Editing a minibinder against a bacterial anti-sigma factor antagonist

A leucine on one of the target's helices is the most distinctive residue of this site, with side chains from all three helices of the starting binder gathered around it. The target is a bacterial anti-sigma factor antagonist, and the binder has 94 residues.

Target sequence: MEIISSQFKHCDVVKVVGRLDSSTAPALIDQLNKITDENRYKIVMDFSELTFISSAGLRVLISTLKNCKRYNRGELVLASLAPNILSVFDLAGFTVIFKIYPDVLTAVGAF

Starting binder: SEVERLLERFVRRLFEATLQGKAGPPLEHLGIPSIPPDEDPEKAYEKMYKFAPIVLELFAEAFDLTDEEYEKLKATLKEMMEKEFPIFKEKLRQ

Computed backbone of the complex, before any changes:
């Protein structure tokens, strides 16, 4: 798994390449905590190269979403989900929890 | 409650996706073997029954459920699944 983080004027974009599972989730939460520990709470997850997401990965996203939304400070949003990844969110009902955008530019523009 | 509504929606969607042969990727992502289109209905139910608590656990995290709230929703989830299974079997026969 590779994580690529970029700071934009109004948000951070975090790209995850490969699998987000129990073995890789700790690296992602560490990176997301670095952003929120610097009081930045507007995060776009770029999932264009995400190939797999487990319940451990979903827990990282949920935990970070809750942190970002506290006190109306921001939000964690998702972008560029492949159809097989989107089906996980859709079936589980998480499309009502997370805002999901077709691409990163649209998600960034919504901030 | 909002969580009960989400859980009910999830249960209906899980059975619908299984009828349509579309439950494979979501189940495999959560570590449950996929459901082939011609799987025995009882075995399909067993897989759906293993999948549903995983989603409940994620909802428990998302909504900060207490242990009491979790146990009540766990019982409700079982009831929802039990109500949907006969309907699912009947639709497979058609």
């Amino acid at each position: 798994m590779e994580i690529i983080s970029s700071q934009f004027k109004h948000c951070d974009v975090v790209k995850v390449v490969g699998r987000l599972d129990s073995s890789t989730a700790p690296a992602l939460i560490d990176q997301l905590n670095k952003i929120t520990d610097e009081n930045r709470y507007k995060i776009v997850m770029d999932f264009s190269e995400l190939t797999f997401i487990s319940s451990a990965g979903l827990r990282v996203l949920i935990s970070t979403l809750k942190n970002c939304k506290r006190y109306n400070r921001g939000e964690l949003v998702l972008a560029s989900l492949a159809p097989n990844i989107l089906s996980v969110f859709d079936l589980a009902g998480f499309t009502v929890i997370f805002k999901i955008y077709p691409d990163v530019l649209t998600a960034v523009g919504a901030f | 409650s909002e969580v009960e509504r989400l859980l009910e929606r999830f249960v209906r969607r899980l059975f619908e996706a299984t009828l349509q042969g579309k439950a494979g990727p979501p189940l495999e992502h959560l570590g449950i073997p996929s459901i082939p289109p011609d799987e025995d209905p009882e075995k399909a139910y067993e897989k759906m029954y293993k999948f549903a608590p995983i989603v409940l656990e994620l909802f428990a995290e998302a909504f900060d459920l207490t242990d009491e709230e979790y146990e009540k929703l766990k019982a409700t989830l079982k009831e929802m699944m039990e109500k949907e299974f006969p309907i699912f079997k009947e639709k497979l026969r058609q």

That leucine is target L91. Nearby, target A92, F94, I97 and I62 extend the nonpolar surface, with charged D90, R59 and K66 at its margins. All structures and binding outcomes here are computational estimates, and none has been measured. Each step edits the current lead, initially the starting binder, and is compared with it.

Step 1. What does F59Y, in binder helix 3, do? Result: Predicted affinity rises, and the edit is carried forward. F59 lies against target F94 and I97. Tyrosine keeps the F94 contact and, though it loses I97, adds a hydrogen bond to the backbone of target A92. Its hydroxyl probably satisfies a polar group within an otherwise greasy patch.

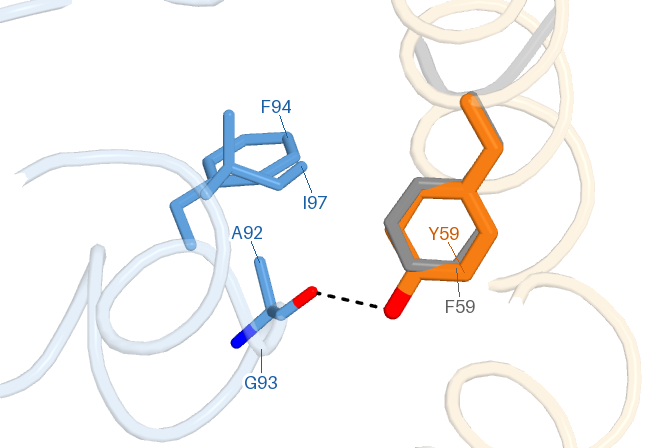
F59Y near target A92, F94 and I97, with the old side chain gray, the new one orange and target residues blue. Only one of the repeated predictions is pictured each time, with dashes for its possible hydrogen bonds; only those that persist from model to model count as bonds in the text.

Step 2. How do A17W in helix 1, L30H in helix 2 and Y59I fare together? Result: The design ranks far lower and is dropped. Where A17 only grazes target L91, tryptophan reaches S87, D90 and L91. H30 trades target S55 for F52 and V88, with hydrogen bonds to N84 and the I53 backbone. I59, however, loses the bond to target A92 and nearly leaves F94. That loss is a plausible cause, but the edits cannot be separated.

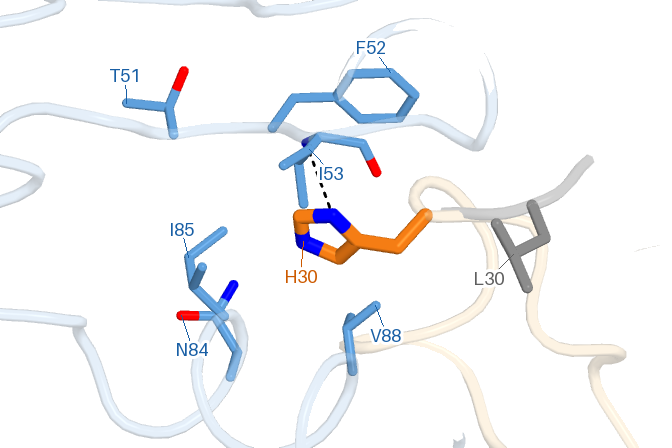
L30H near target F52, I53, N84 and V88, with the old binder laid onto the new pose.

Step 3. What follows from K43V in helix 3? Result: The edit is predicted to be tolerated, and the current lead stands. Neither lysine nor valine makes lasting contact with the target, so the interface probably has little stake in this side chain.

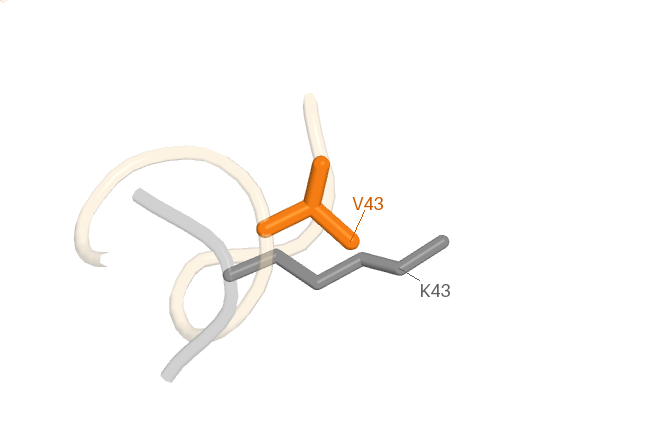
K43V, with no target residue close enough to be drawn.

Step 4. What happens with H29F in helix 2 and L58W in helix 3? Result: Predicted affinity falls, so neither is kept. F29 touches target I85 and V88 but gives up histidine's contact with F52 and its hydrogen bond to the I53 backbone. Binder W58 moves off target R59 and I62 toward S55, V88 and A92, while binder L6 and L14 lose their contacts. The missing bond or the bulky indole could be responsible.

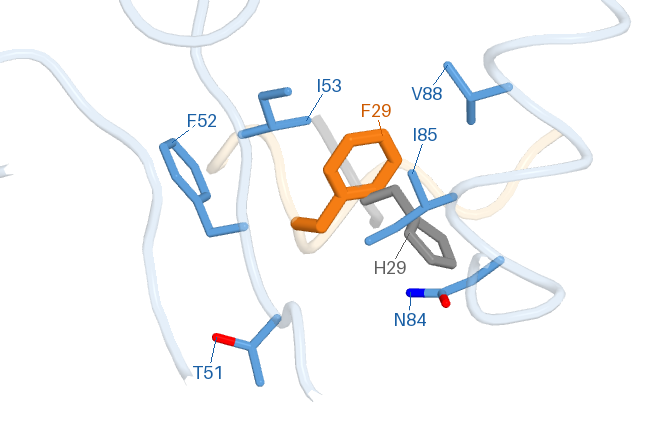
H29F near target F52, I53, I85 and V88, with the old binder laid onto the new pose.

Step 5. What about L58F alone? Result: The ranking holds about level, and leucine stays. The binder's phenylalanine keeps target L58, I62 and F94, loses R59, and reaches I97 and F98. Meanwhile, binder L14 and P26 release target L91. This nonpolar patch seems to accept a phenyl ring without rewarding it.

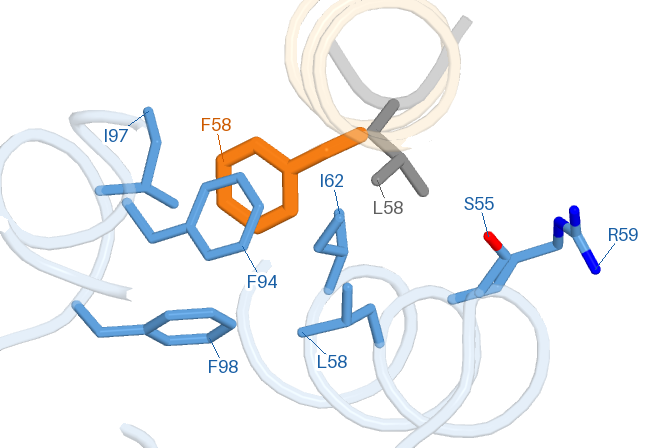
Binder L58F among target L58, I62, F94, I97 and F98.

Step 6. How does L30N fare in helix 2? Result: It is predicted to be tolerated but is not adopted. Leucine's contact with target S55 gives way to a hydrogen bond to the target I53 backbone. Binder H29 loses its own bond to that backbone, so the exchange may simply cancel out.

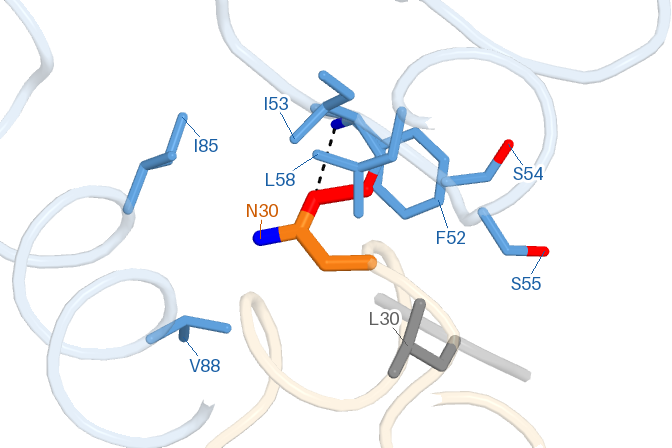
L30N near target I53, S54 and S55.

Step 7. What is the effect of E61H in helix 3? Result: Predicted affinity is essentially unchanged, and E61 remains. Both residues hydrogen-bond to target K66 through their backbone. Histidine also lies against target R59 and I62 and bonds to S63, while binder F63 loses target I97. The added contacts bring no evident gain.

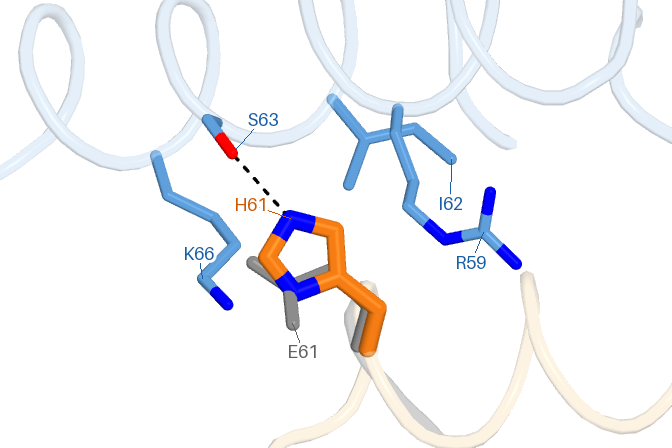
E61H near target R59, I62, S63 and K66.

Step 8. How does Y59L compare? Result: The edit is predicted to be damaging, so tyrosine stays. Leucine still touches target F94 but has no hydroxyl for the A92 backbone. Together with step 1, this suggests that nonpolar contact supplies only part of what position 59 can offer.

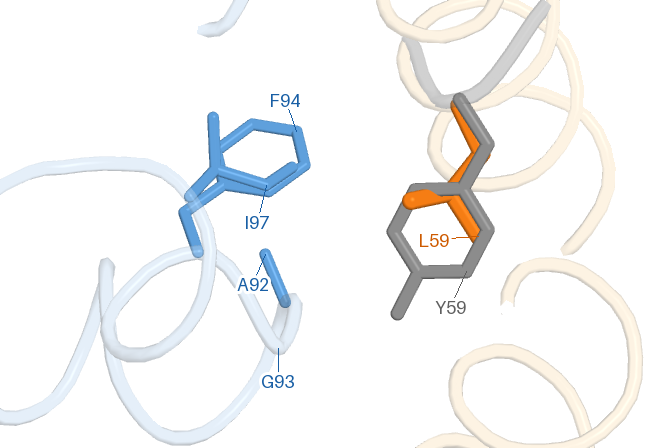
Y59L beside target A92, F94 and I97.

Step 9. What does L30Q do? Result: The design ranks about the same, leaving the current lead in place. Glutamine loses target S55 and finds no regular partner. Leucine's contact with that small polar residue apparently contributes little.

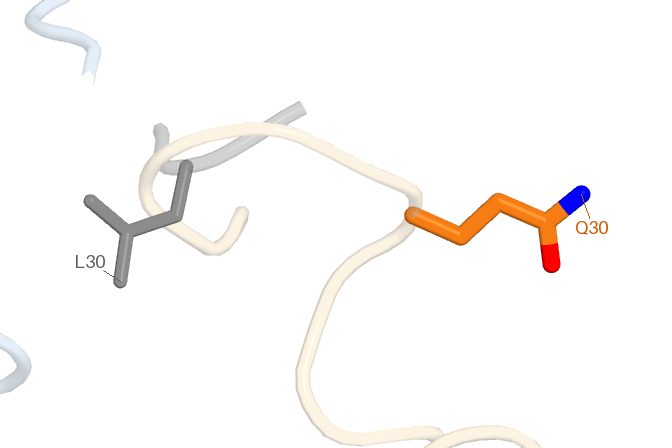
L30Q, with the old binder laid onto the new pose and no target residue near enough to draw.

Step 10. What comes of pairing Y59I with E61T? Result: Predicted affinity falls sharply, and both are discarded. T61 preserves the backbone bond to target K66, but I59 loses both A92 and F94 of the target. The short, branched isoleucine is the likelier culprit, since it also appears in step 2, though it is never tested alone.

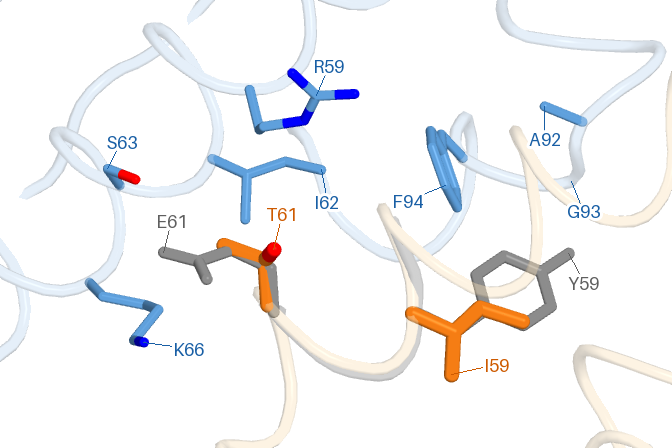
Y59I and E61T near target R59, I62, K66, A92 and F94.

Step 11. How does R13Q in helix 1 affect the design? Result: The edit is predicted to be tolerated, and arginine is retained. R13 forms a salt bridge with target D90 and a hydrogen bond to its backbone. Glutamine loses the charge pair but bonds to the backbones of target D90 and L91. Donating hydrogen bonds may matter more here than carrying a charge.

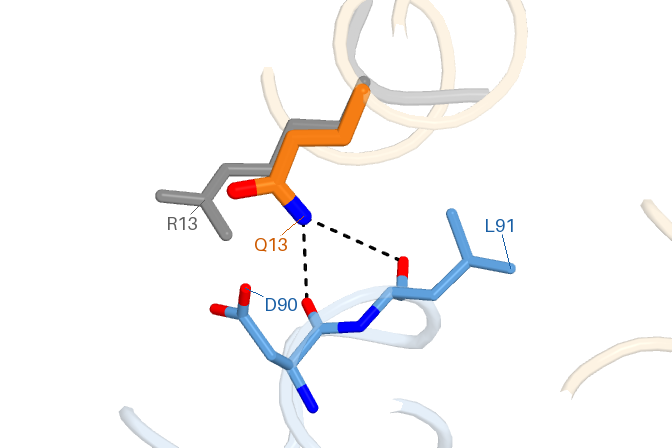
R13Q beside target D90 and L91.

Step 12. What changes with E61D? Result: The ranking hardly moves, and the edit is not kept. Aspartate retains the backbone bond to target K66 and adds a salt bridge to it. Salt bridges at an interface's edge compete with water, which may explain the lack of benefit.

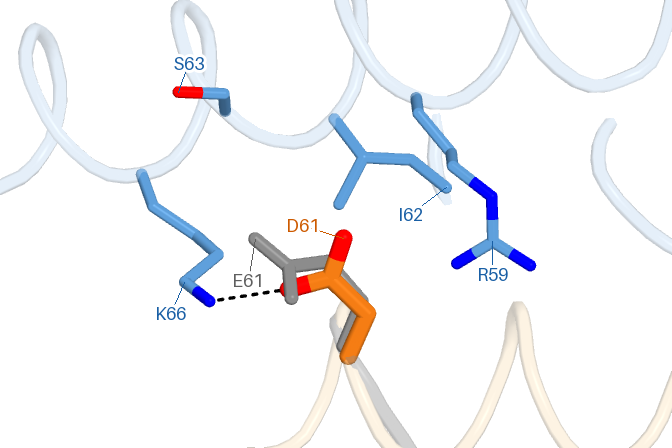
E61D near target R59, I62 and K66.

Step 13. How do L30R and the helix 3 edit E57W perform? Result: The pair is predicted to be neutral, so the current lead continues. R30 leaves target S55, while W57 rests against S55 and R59, the latter only brushed by the original glutamate. Binder L27 gains nonpolar contacts as binder L14 and P26 lose target L91. Contacts seem to be redistributed with no net gain.

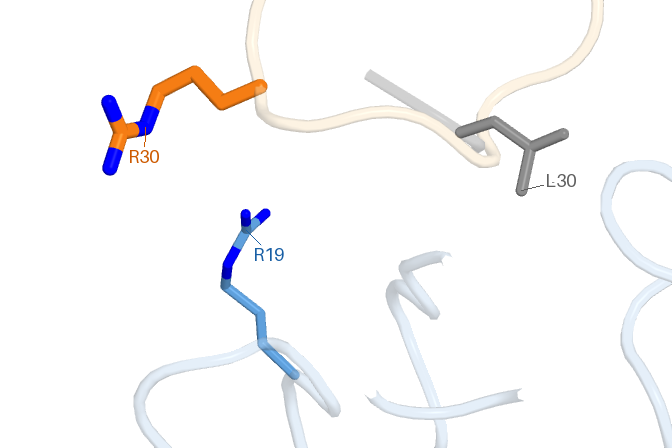
L30R and target R19, with the old binder laid onto the new pose.

Step 14. What does F63M do in helix 3? Result: Predicted affinity stays about level, and the edit is set aside. Methionine makes only glancing contact with target I97, where phenylalanine sits firmly. Binder A62 now reaches I97 and may compensate.

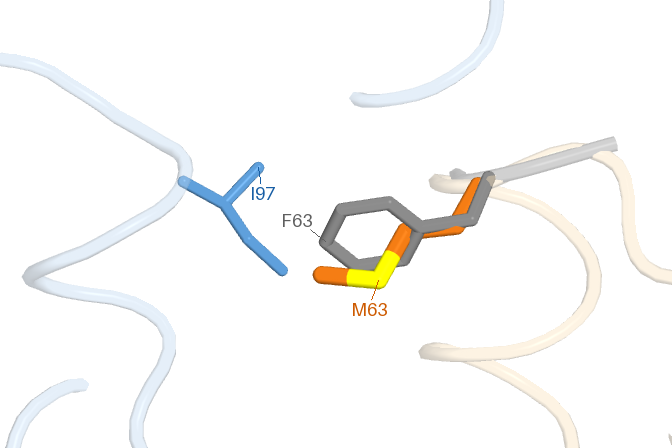
F63M beside target I97.

Step 15. How does L14F in helix 1 fare? Result: It ranks lower, and leucine is retained. L14 nestles against target L91, whereas the larger ring hardly meets it. Binder F10 and V55 also lose target A92, suggesting that the rigid ring disturbs the fit of its neighbours.

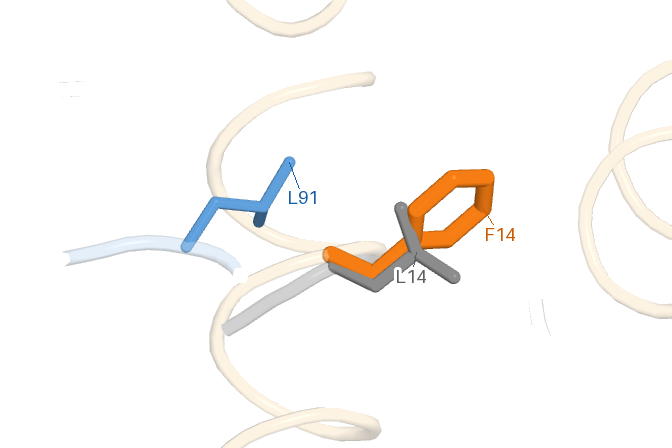
L14F beside target L91.

Step 16. What is the outcome of A62D in helix 3? Result: The edit is predicted to be severely damaging and is dropped. Alanine sits against target I62. With aspartate, no reliable bound arrangement emerges, so its contacts cannot be described. Pressing a larger, charged group against a nonpolar surface is a likely cause.

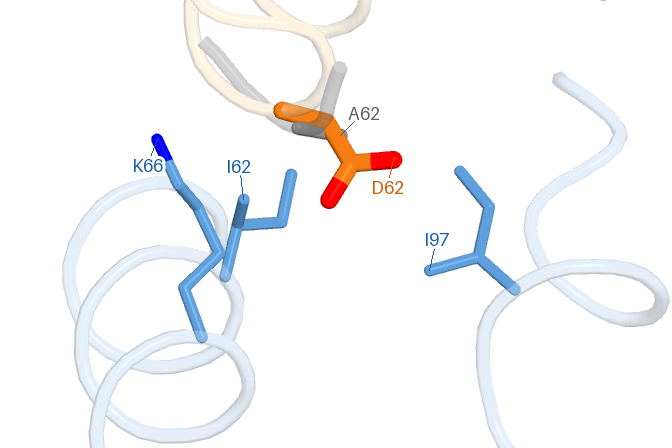
A62D near target I62, K66 and I97.

Step 17. What happens with F10V in helix 1? Result: The edit is predicted to be advantageous and joins the current lead. F10 touches target L91 and A92, while valine keeps only A92. Binder L27 now reaches L91 and binder R13 settles against target D90, although binder V55 loses A92. Removing the ring may relieve crowding, but the contacts alone do not establish this.

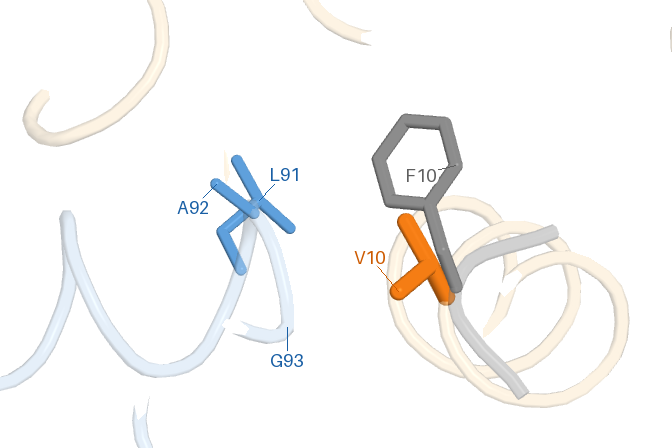
F10V near target L91, A92 and G93.

Step 18. How do V10L and the helix 2 edit P25E fare together? Result: Predicted affinity rises, and both are carried forward. L10 only skims target L91 and A92, while binder V55 regains A92. Proline at 25 has no stable partner, but glutamate lies against target N84 and hydrogen-bonds to it. That bond is a plausible contributor, though neither edit is isolated.

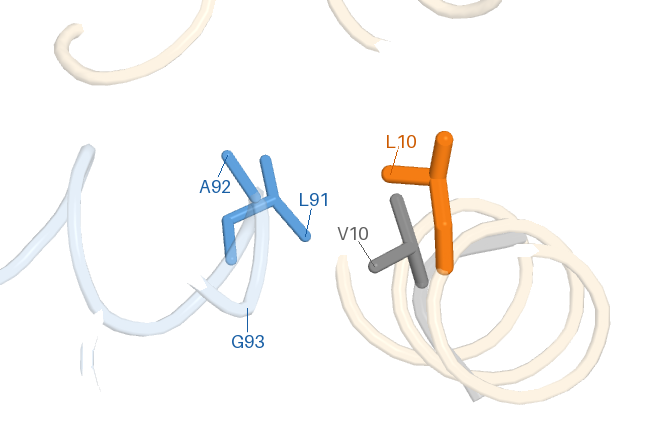
V10L near target L91, A92 and G93.

Step 19. What follows from combining E28R in helix 2, P33E in a loop and F63Y? Result: The design ranks higher and becomes the current lead. Position 28 still just grazes target F52, position 33 stays clear of the target, and Y63 keeps phenylalanine's contact with target I97. Binder R13 gains contact with target L91 and a bond to its backbone. The edited residues' own contacts do not explain the gain, and none can take individual credit.

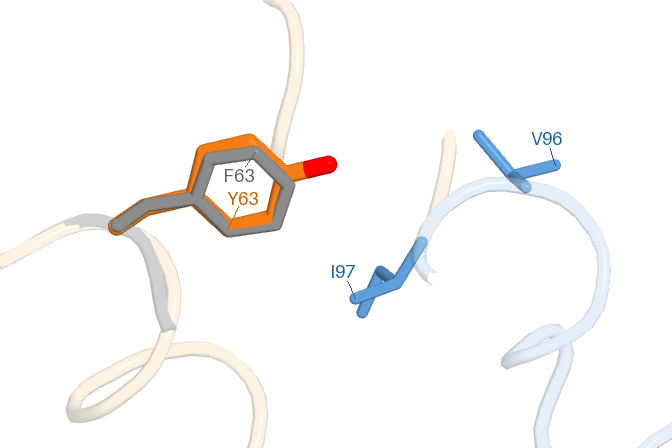
F63Y beside target V96 and I97.

The design from step 19 is the best overall and ranks far higher than the start, with a confidently predicted interface. Its net edits are F10L, P25E, E28R, P33E, F59Y and F63Y.

Final binder: SEVERLLERLVRRLFEATLQGKAGEPLRHLGIESIPPDEDPEKAYEKMYKFAPIVLELYAEAYDLTDEEYEKLKATLKEMMEKEFPIFKEKLRQ

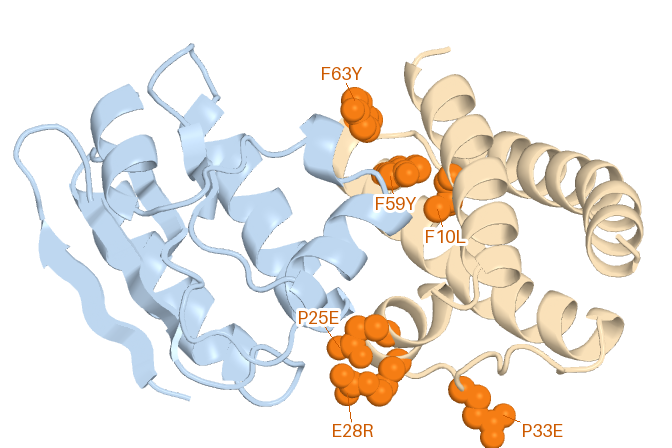
The final complex, with the target pale blue, the binder pale orange and the side chains that differ from the start as orange spheres.

The predictions favor a binder that covers the target's nonpolar surface while satisfying the backbone groups within it. The clearest preference is tyrosine at binder position 59, lying against target F94 and bonding to the A92 backbone. Near target L91 and A92, they favor moderate aliphatic side chains: valine or leucine at binder 10 and leucine at 14. Binder P26, F51 and V55 also cover this region but are never varied. Facing target I62, leucine or phenylalanine suits binder 58, and small, nonpolar alanine suits 62.

Around that centre, the favored designs have a hydrogen-bond donor at binder 13 for the target D90 and L91 backbones, histidine at 29 for the I53 backbone, and glutamate at 25 for N84. The evidence for the last two comes only from combined edits. Binder positions 30, 43, 61 and 63 accept substitutions, and extra contacts at 61 bring no predicted benefit. The predictions argue against aliphatic replacements at 59, phenylalanine at 10 or 14, aspartate at 62, and the pairing of F29 with W58.